Student: The target is a demethylase from Alistipes, possibly just one domain of it. The site spans two helical stretches, nearby loops and the N-terminus.

Target sequence: MAQIVSNEKGFKVIHVETLDMWAIGSPAKCDYCTADMATPDGGYYIAVLNKIYCPQCYKRWLSEACRHPQDAPIEDRNYNTYRQIFYFK

Starting antibody Fv: VH: EVQLVQSGAEVKKPGSSVKVSCKASGGTQSYRGISWVRQAPGQGLEWMGGIWPLADTINYAQKFQGRVTITADESTSTAYMELSSLRSEDTAVYYCARFLLSPELRFIWGQGTLVTVSS VL: NFMLTQPHSVSESPGKTVTISCTRSSGSIGTDPLYWYQQRPGSAPTTVIYRANKRPSGVPDRFSGSIDSSSNSASLTISGLKTEDEADYYCQSPSVSGMRLVFGGGTKLTVL

Folding the sequences together gives this model.
Amino acid sequence: MAQIVSNEKGFKVIHVETLDMWAIGSPAKCDYCTADMATPDGGYYIAVLNKIYCPQCYKRWLSEACRHPQDAPIEDRNYNTYRQIFYFK
Amino acid sequence: EVQLVQSGAEVKKPGSSVKVSCKASGGTQSYRGISWVRQAPGQGLEWMGGIWPLADTINYAQKFQGRVTITADESTSTAYMELSSLRSEDTAVYYCARFLLSPELRFIWGQGTLVTVSS
Amino acid sequence: NFMLTQPHSVSESPGKTVTISCTRSSGSIGTDPLYWYQQRPGSAPTTVIYRANKRPSGVPDRFSGSIDSSSNSASLTISGLKTEDEADYYCQSPSVSGMRLVFGGGTKLTVL
């Protein structure tokens, strides 16, 4: 089941499982490295990128990423869309 | 509570087309996938295809490739399935189905639309 | 791609227990979520089991689902059989990598 997850940099991120990915039309392949995410570990939807990364690519991206104030409107729009799809409050 | 309401029954002649609608009500549905499934008299359930608007993805079963067109109108929460070049063996009940995410985590079905193809 | 195979029909007496199998042709039965539907004549299918072994609200607890990894199959079990249980039953999985739904051929349950 999809879950909102926090991180040390404050990016808006949702952990997704196999069925969540099917429901939104994802073939469950990492958007960075193409690794299969139809596994118990699932994937991470990164709202600022509008991408789903596998756990390894998410960890690497997060370690290198910087927040930019100009990205906030796009991140919030993408994040709010997925919150509605997954029925988060 | 989410419900799927389909357009009414249709009687069609061979060689014509039919377009069945499926409207979602009772919630926010704009970005969720919809599948179309049919059932000929006395037969099992047969997946025809699906549309996932958020991913901009459409996938059709090979049997129907070239005859079926699935579309969605996000502003009205309505999906459509059009089947062309109708034959008598296309006589069936046509269902739309949608996967409900949390908390339901299950498929819900429209009431079905009977399409009868006869001369 | 995989197929789901069900027996064509099963029958049993009221008050007894029946089991309907659903065998997956390739890949592990647990790879994709599995659903069971009941369909009475003239009606749309309704969910009786979701995600292999869970019941929706309103489904009696005499309906249960299970997975058997050794036979690569799922089972729907109906105990305390009632005449209103007479229906067609389908197993189904969404195929994530295939972006499609896979249905079993259906099983006609007769309550004698």

How should I read the comparisons?

Tutor: The structures are models, and every effect on binding is predicted from them rather than measured. HC and LC mark the binder's heavy and light chains, each numbered sequentially. Each variant is built on the best design so far, the incumbent, and compared with it.

Student: Would HC W52F make a stronger or a weaker candidate for binding?

Tutor: Far weaker, the prediction says. HC W52 hydrogen-bonds to the backbone of target W22 and rests against target W22, I24 and G25. Phenylalanine cannot donate that bond, which may matter, but the variant has no reliable placement to inspect.

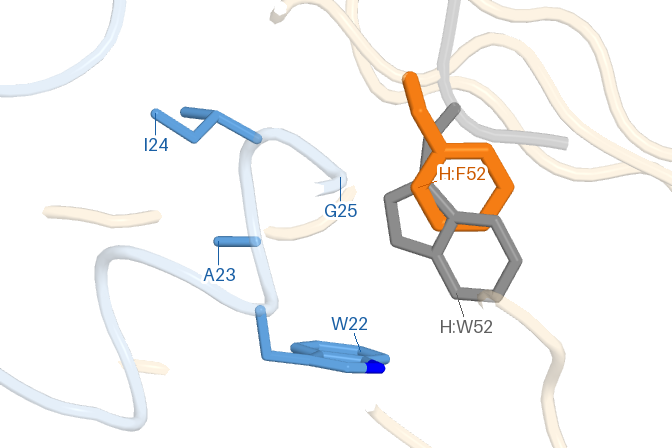
HC W52F is shown with the old side chain gray, the new one orange, and target W22, A23, I24 and G25 blue. Throughout, dashed lines are the polar contacts of just the one model drawn; the text follows the consensus of the predictions, so the two can differ.

Student: Would HC G33L outcompete the incumbent for the target?

Tutor: Plausibly not; they are predicted to be evenly matched. The glycine only grazes target A23, whereas leucine reaches target W22, and HC L105 now meets target L19. The added contacts bring no evident advantage, so glycine stays.

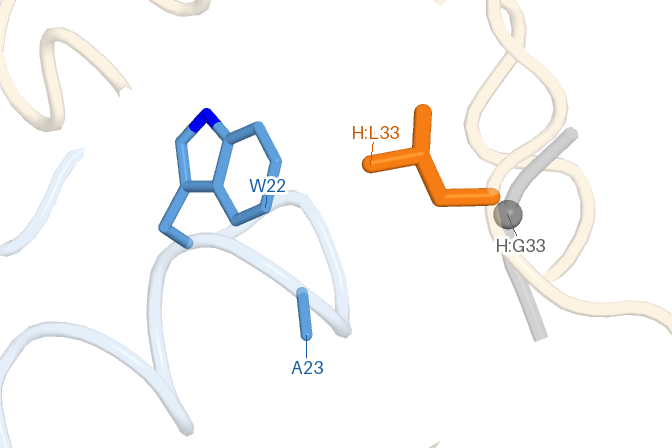
HC G33L is shown beside target W22 and A23.

Student: How does HC L105Y look for binding?

Tutor: Promising: predicted binding improves, making this the incumbent. In CDR-H3, leucine hardly reaches target M1. Tyrosine lies against target M1, L19 and D20, and hydrogen-bonds to D20 and the backbone of target A2. Its longer reach and polar tip probably suit this mixed surface. Elsewhere, LC M99 gains target P27 and HC L101 loses target Y87.

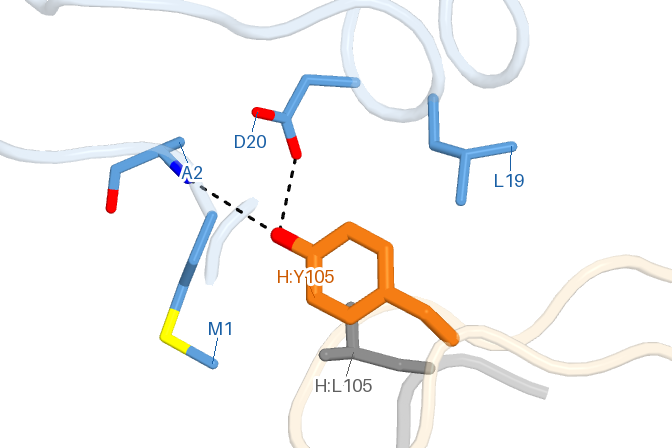
HC L105Y is shown with target M1, A2, L19 and D20.

Student: Would HC W52V strengthen the binder's grip?

Tutor: No, it weakens the modelled grip. Valine touches target I24 but gives up target W22 and G25, including the hydrogen bond. HC R32 also loses target Y87, and HC A55 loses target G25. Valine seems too small to replace the indole in CDR-H2.

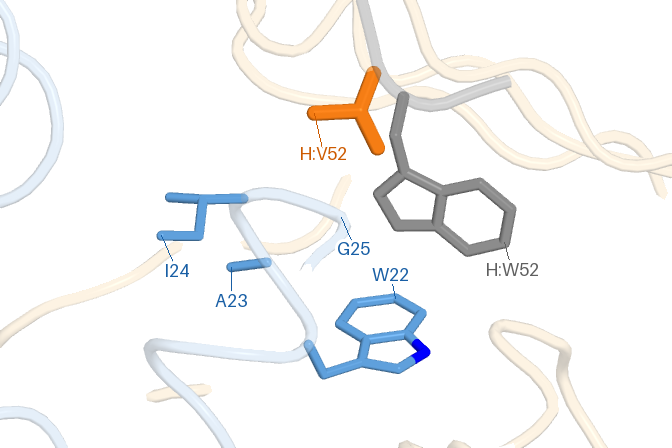
HC W52V is shown with target W22 through G25.

Student: Is HC F99L worse at binding than the incumbent?

Tutor: No, it's predicted to be better, and it is carried forward. This CDR-H3 leucine keeps the ring's contacts with target L19 and W22 but releases target A23, which forms a backbone-to-backbone hydrogen bond with HC G33. Less bulk may let the backbones settle together, although HC L101 loses target I85.

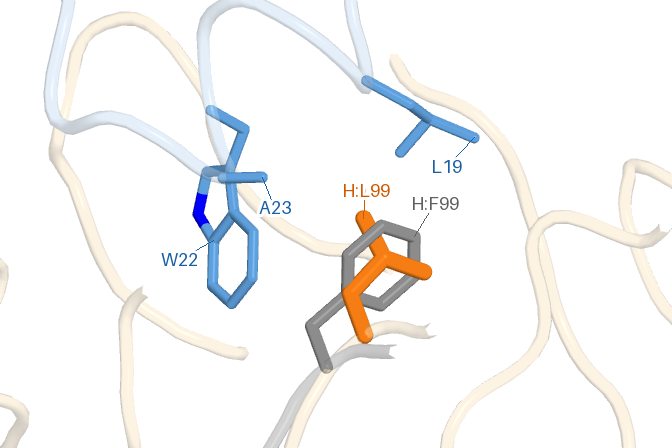
HC F99L is shown with target L19, W22 and A23.

Student: On this background, is HC W52F a stronger or a weaker candidate?

Tutor: Weaker, it seems from the model. Phenylalanine still lies against target W22, I24 and G25, but the bond to the W22 backbone disappears. That suggests aromatic packing alone is not enough.

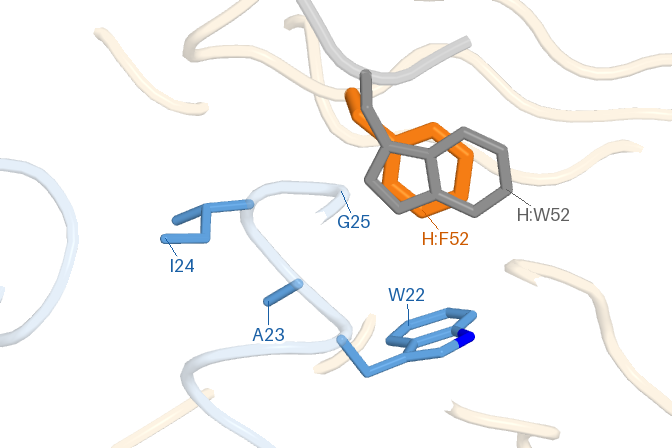
HC W52F is shown beside target W22 through G25.

Student: Would LC Y35R outcompete the incumbent?

Tutor: No, it is expected to lose by a wide margin. This CDR-L1 tyrosine only brushes target L19, and the arginine variant finds no dependable binding position. So slight a contact doesn't explain so large a loss.

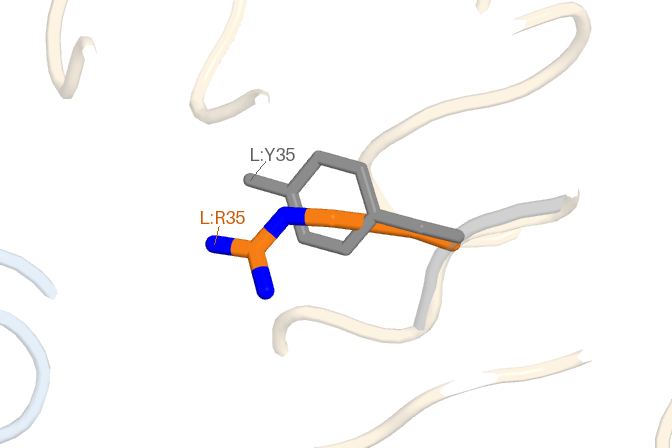
LC Y35R is shown with the old binder laid onto the new pose and no target residue near enough to draw.

Student: How does HC Y31F with LC P33R look?

Tutor: Poor; computed binding deteriorates sharply. In the incumbent, HC Y31 contacts target T81 and I85, and LC P33 contacts target L19. The variant cannot be placed with confidence. A charge beside that leucine could be unfavorable, but neither substitution can be blamed alone.

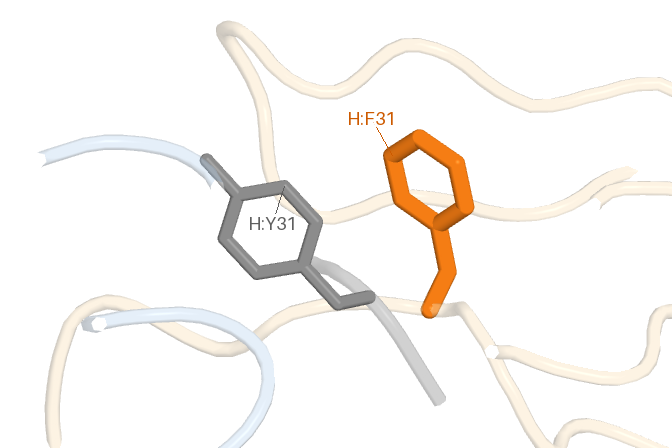
HC Y31F is shown with the old binder laid onto the new pose and no target residue within drawing range.

Student: Would HC W52V strengthen the grip now that HC L99 is present?

Tutor: No, the predicted grip weakens again. Valine keeps target I24 and G25 but neither touches nor bonds to target W22. The bond between HC G33 and target A23 also goes, so the tryptophan may help seat its neighbors.

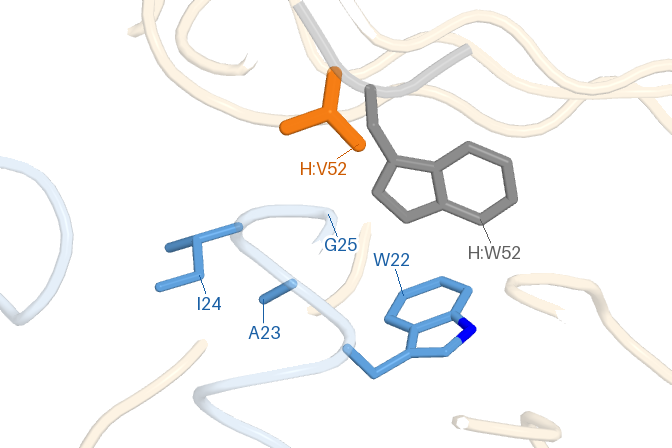
HC W52V is shown near target W22 through G25.

Student: Is HC W52R worse at binding than the incumbent?

Tutor: Yes, far worse in the prediction, with no trustworthy arrangement of the complex. Arginine can donate hydrogen bonds, but a flexible, charged chain is probably a poor substitute for a rigid indole against target W22, I24 and G25.

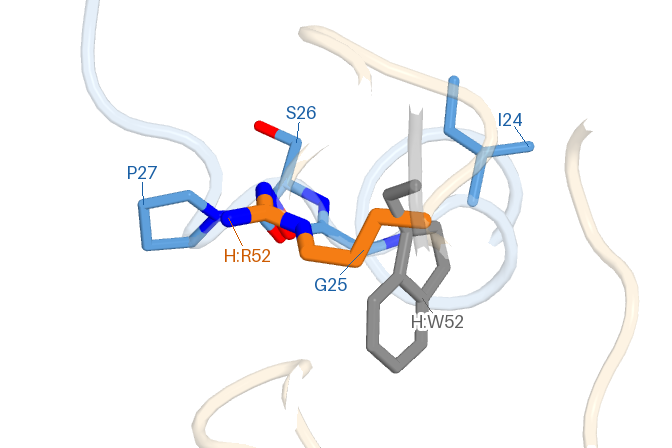
HC W52R is shown with target I24, G25, S26 and P27, with the old binder laid onto the new pose.

Student: Would HC S102T be a stronger or a weaker candidate?

Tutor: Stronger, by prediction, and it becomes the incumbent. In CDR-H3, serine contacts target M1, while threonine contacts target Y87, perhaps helped by its extra methyl. HC Y105 switches its backbone partner from target A2 to M1, and the LC S95 backbone gains a hydrogen bond to target W22, so the benefit may be partly indirect.

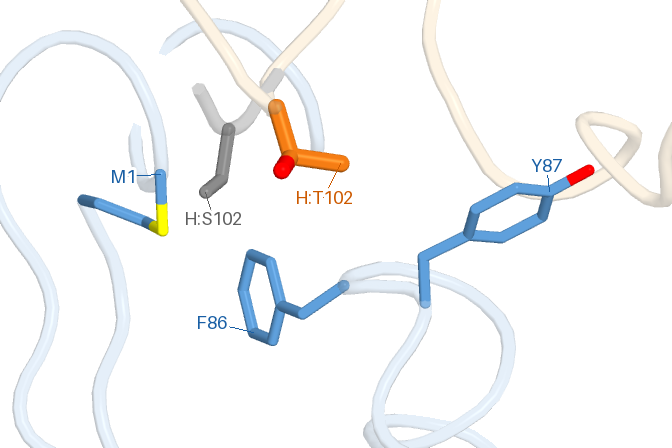
HC S102T is shown with target M1, F86 and Y87.

Student: Would HC W52Y outcompete that incumbent?

Tutor: No, it is predicted to lose heavily. Tyrosine retains target I24 and G25 but loses the hydrogen bond and the packing against target W22 and A23. Its hydroxyl presumably cannot sit where the indole NH does. New bonds elsewhere, including one from the LC R100 backbone to target W22, don't compensate.

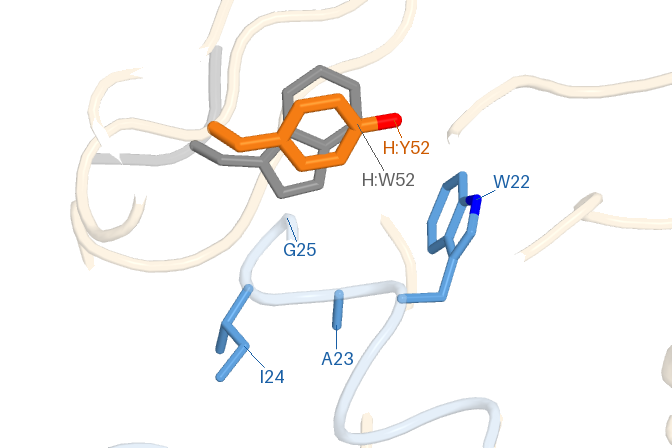
HC W52Y is shown with target W22 through G25.

Student: How does HC Y31D with HC R32L look?

Tutor: Promising: modelled binding improves, and both CDR-H1 substitutions are kept. HC Y31 lies against target T81 and I85, whereas aspartate only skims I85. HC L32 keeps the arginine's contact with target I85 and adds target A23. HC L99, L101 and P103 gain target A23, I85 and M1 respectively, though contacts with target Y82 and Y87 are among those lost. Leucine plausibly suits this nonpolar patch, but the credit belongs to the pair.

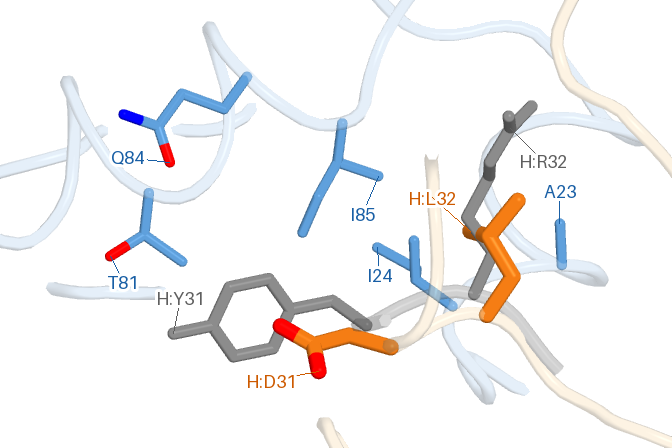
HC Y31D and R32L are shown with target A23, I24, T81, Q84 and I85.

Student: Would LC P33Y with LC S97R strengthen the grip?

Tutor: No, the computed grip weakens. Tyrosine contacts target T18 and L19, as proline does. LC S97 scarcely meets target P27 and K29, while arginine forms a salt bridge with target D36. However, HC L99, HC L101 and LC Y35 lose target A23, I85 and L19 respectively. That lost packing may outweigh the bridge.

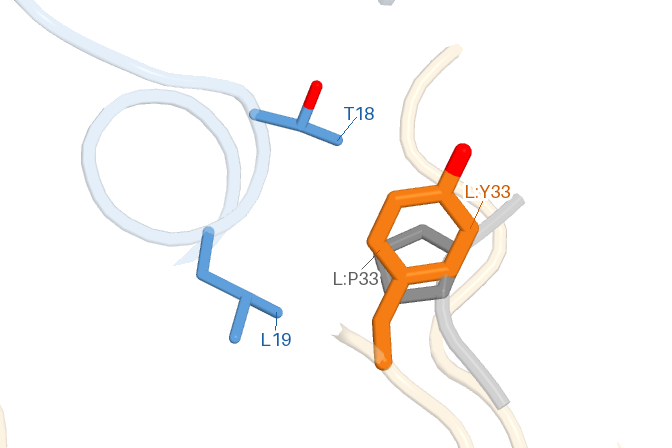
LC P33Y is shown with target T18 and L19.

Student: Is LC P33V alone worse than the incumbent?

Tutor: Yes, predicted binding is worse. Valine also contacts target T18 and L19, but HC L99, L101 and P103 lose target A23, I85 and M1, despite new hydrogen bonds elsewhere. Proline's rigidity in CDR-L1 may help set how both chains meet the target.

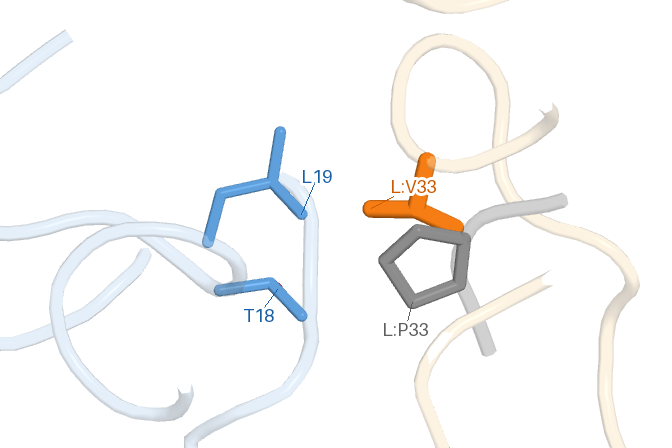
LC P33V is shown beside target T18 and L19.

Student: With CDR-H1 changed, would HC W52Y be a stronger or a weaker candidate?

Tutor: Weaker, the model suggests. This time tyrosine preserves the packing against target W22, I24 and G25, yet it lacks the hydrogen bond to the W22 backbone. That again points to the indole NH.

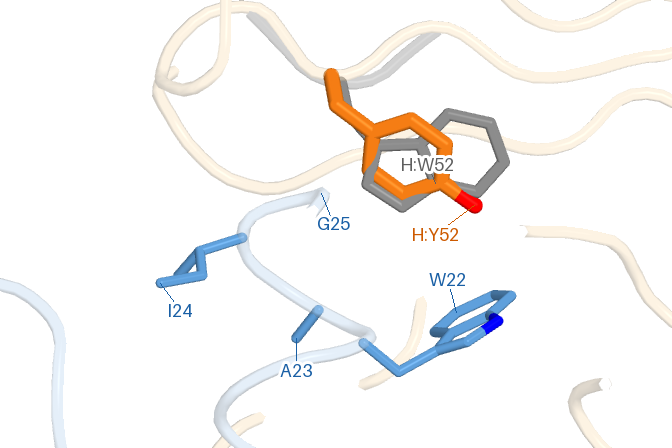
HC W52Y is shown near target W22 through G25.

Student: Would LC L101N outcompete the incumbent?

Tutor: Plausibly not; their predicted binding is about equal, so leucine stays. Either side chain contacts target W22 from CDR-L3, although HC L99 loses target A23 in the variant. The position seems to tolerate a polar residue of similar size.

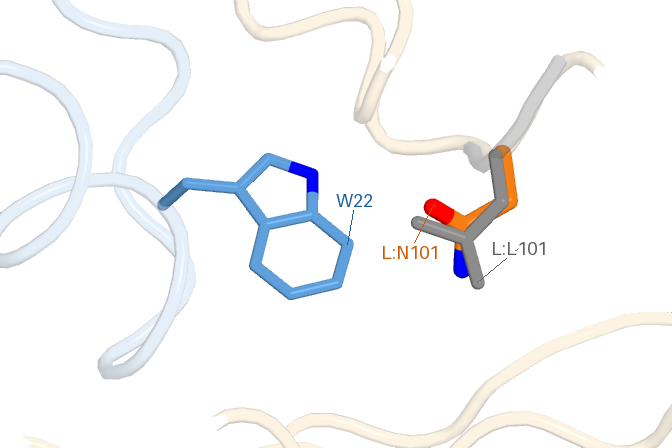
LC L101N is shown with target W22.

Student: Which design comes out best overall?

Tutor: The one carrying HC Y31D, R32L, F99L, S102T and L105Y, with LC unchanged. It is predicted to bind far better than the start, and its interface is modelled with confidence.

Final sequence: VH: EVQLVQSGAEVKKPGSSVKVSCKASGGTQSDLGISWVRQAPGQGLEWMGGIWPLADTINYAQKFQGRVTITADESTSTAYMELSSLRSEDTAVYYCARLLLTPEYRFIWGQGTLVTVSS VL: NFMLTQPHSVSESPGKTVTISCTRSSGSIGTDPLYWYQQRPGSAPTTVIYRANKRPSGVPDRFSGSIDSSSNSASLTISGLKTEDEADYYCQSPSVSGMRLVFGGGTKLTVL

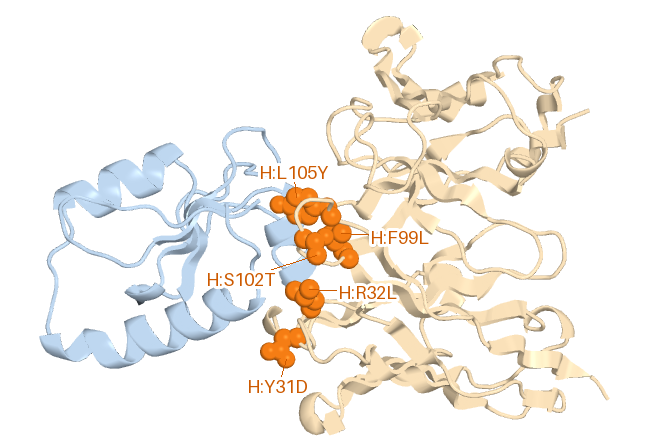
The whole final complex is shown with the target pale blue, the binder pale orange and the side chains that differ from the start as orange spheres.

Student: So what does this target want from a binder?

Tutor: The predictions favor nonpolar packing around target L19, W22, A23 and I85, secured by well-placed hydrogen bonds. Target W22 is central, surrounded by HC W52, L99 and F107 and LC P94, V96, M99 and L101. Tryptophan is preferred at HC 52, apparently because it both packs and bonds to the target backbone.

In CDR-H3, they favor leucine over phenylalanine at HC 99, threonine over serine at HC 102, and tyrosine at HC 105 to bond with target M1 and D20. HC D31 and L32 are favored as a pair, with the leucine against target A23 and I85. LC P33 and Y35 are worth keeping beside target L19.

They disfavor replacing HC W52 with phenylalanine, tyrosine, valine or arginine, as well as LC P33V, LC Y35R and both paired substitutions that remove LC P33. An added contact or salt bridge does not ensure better predicted binding, so judge each substitution by what happens across the whole interface.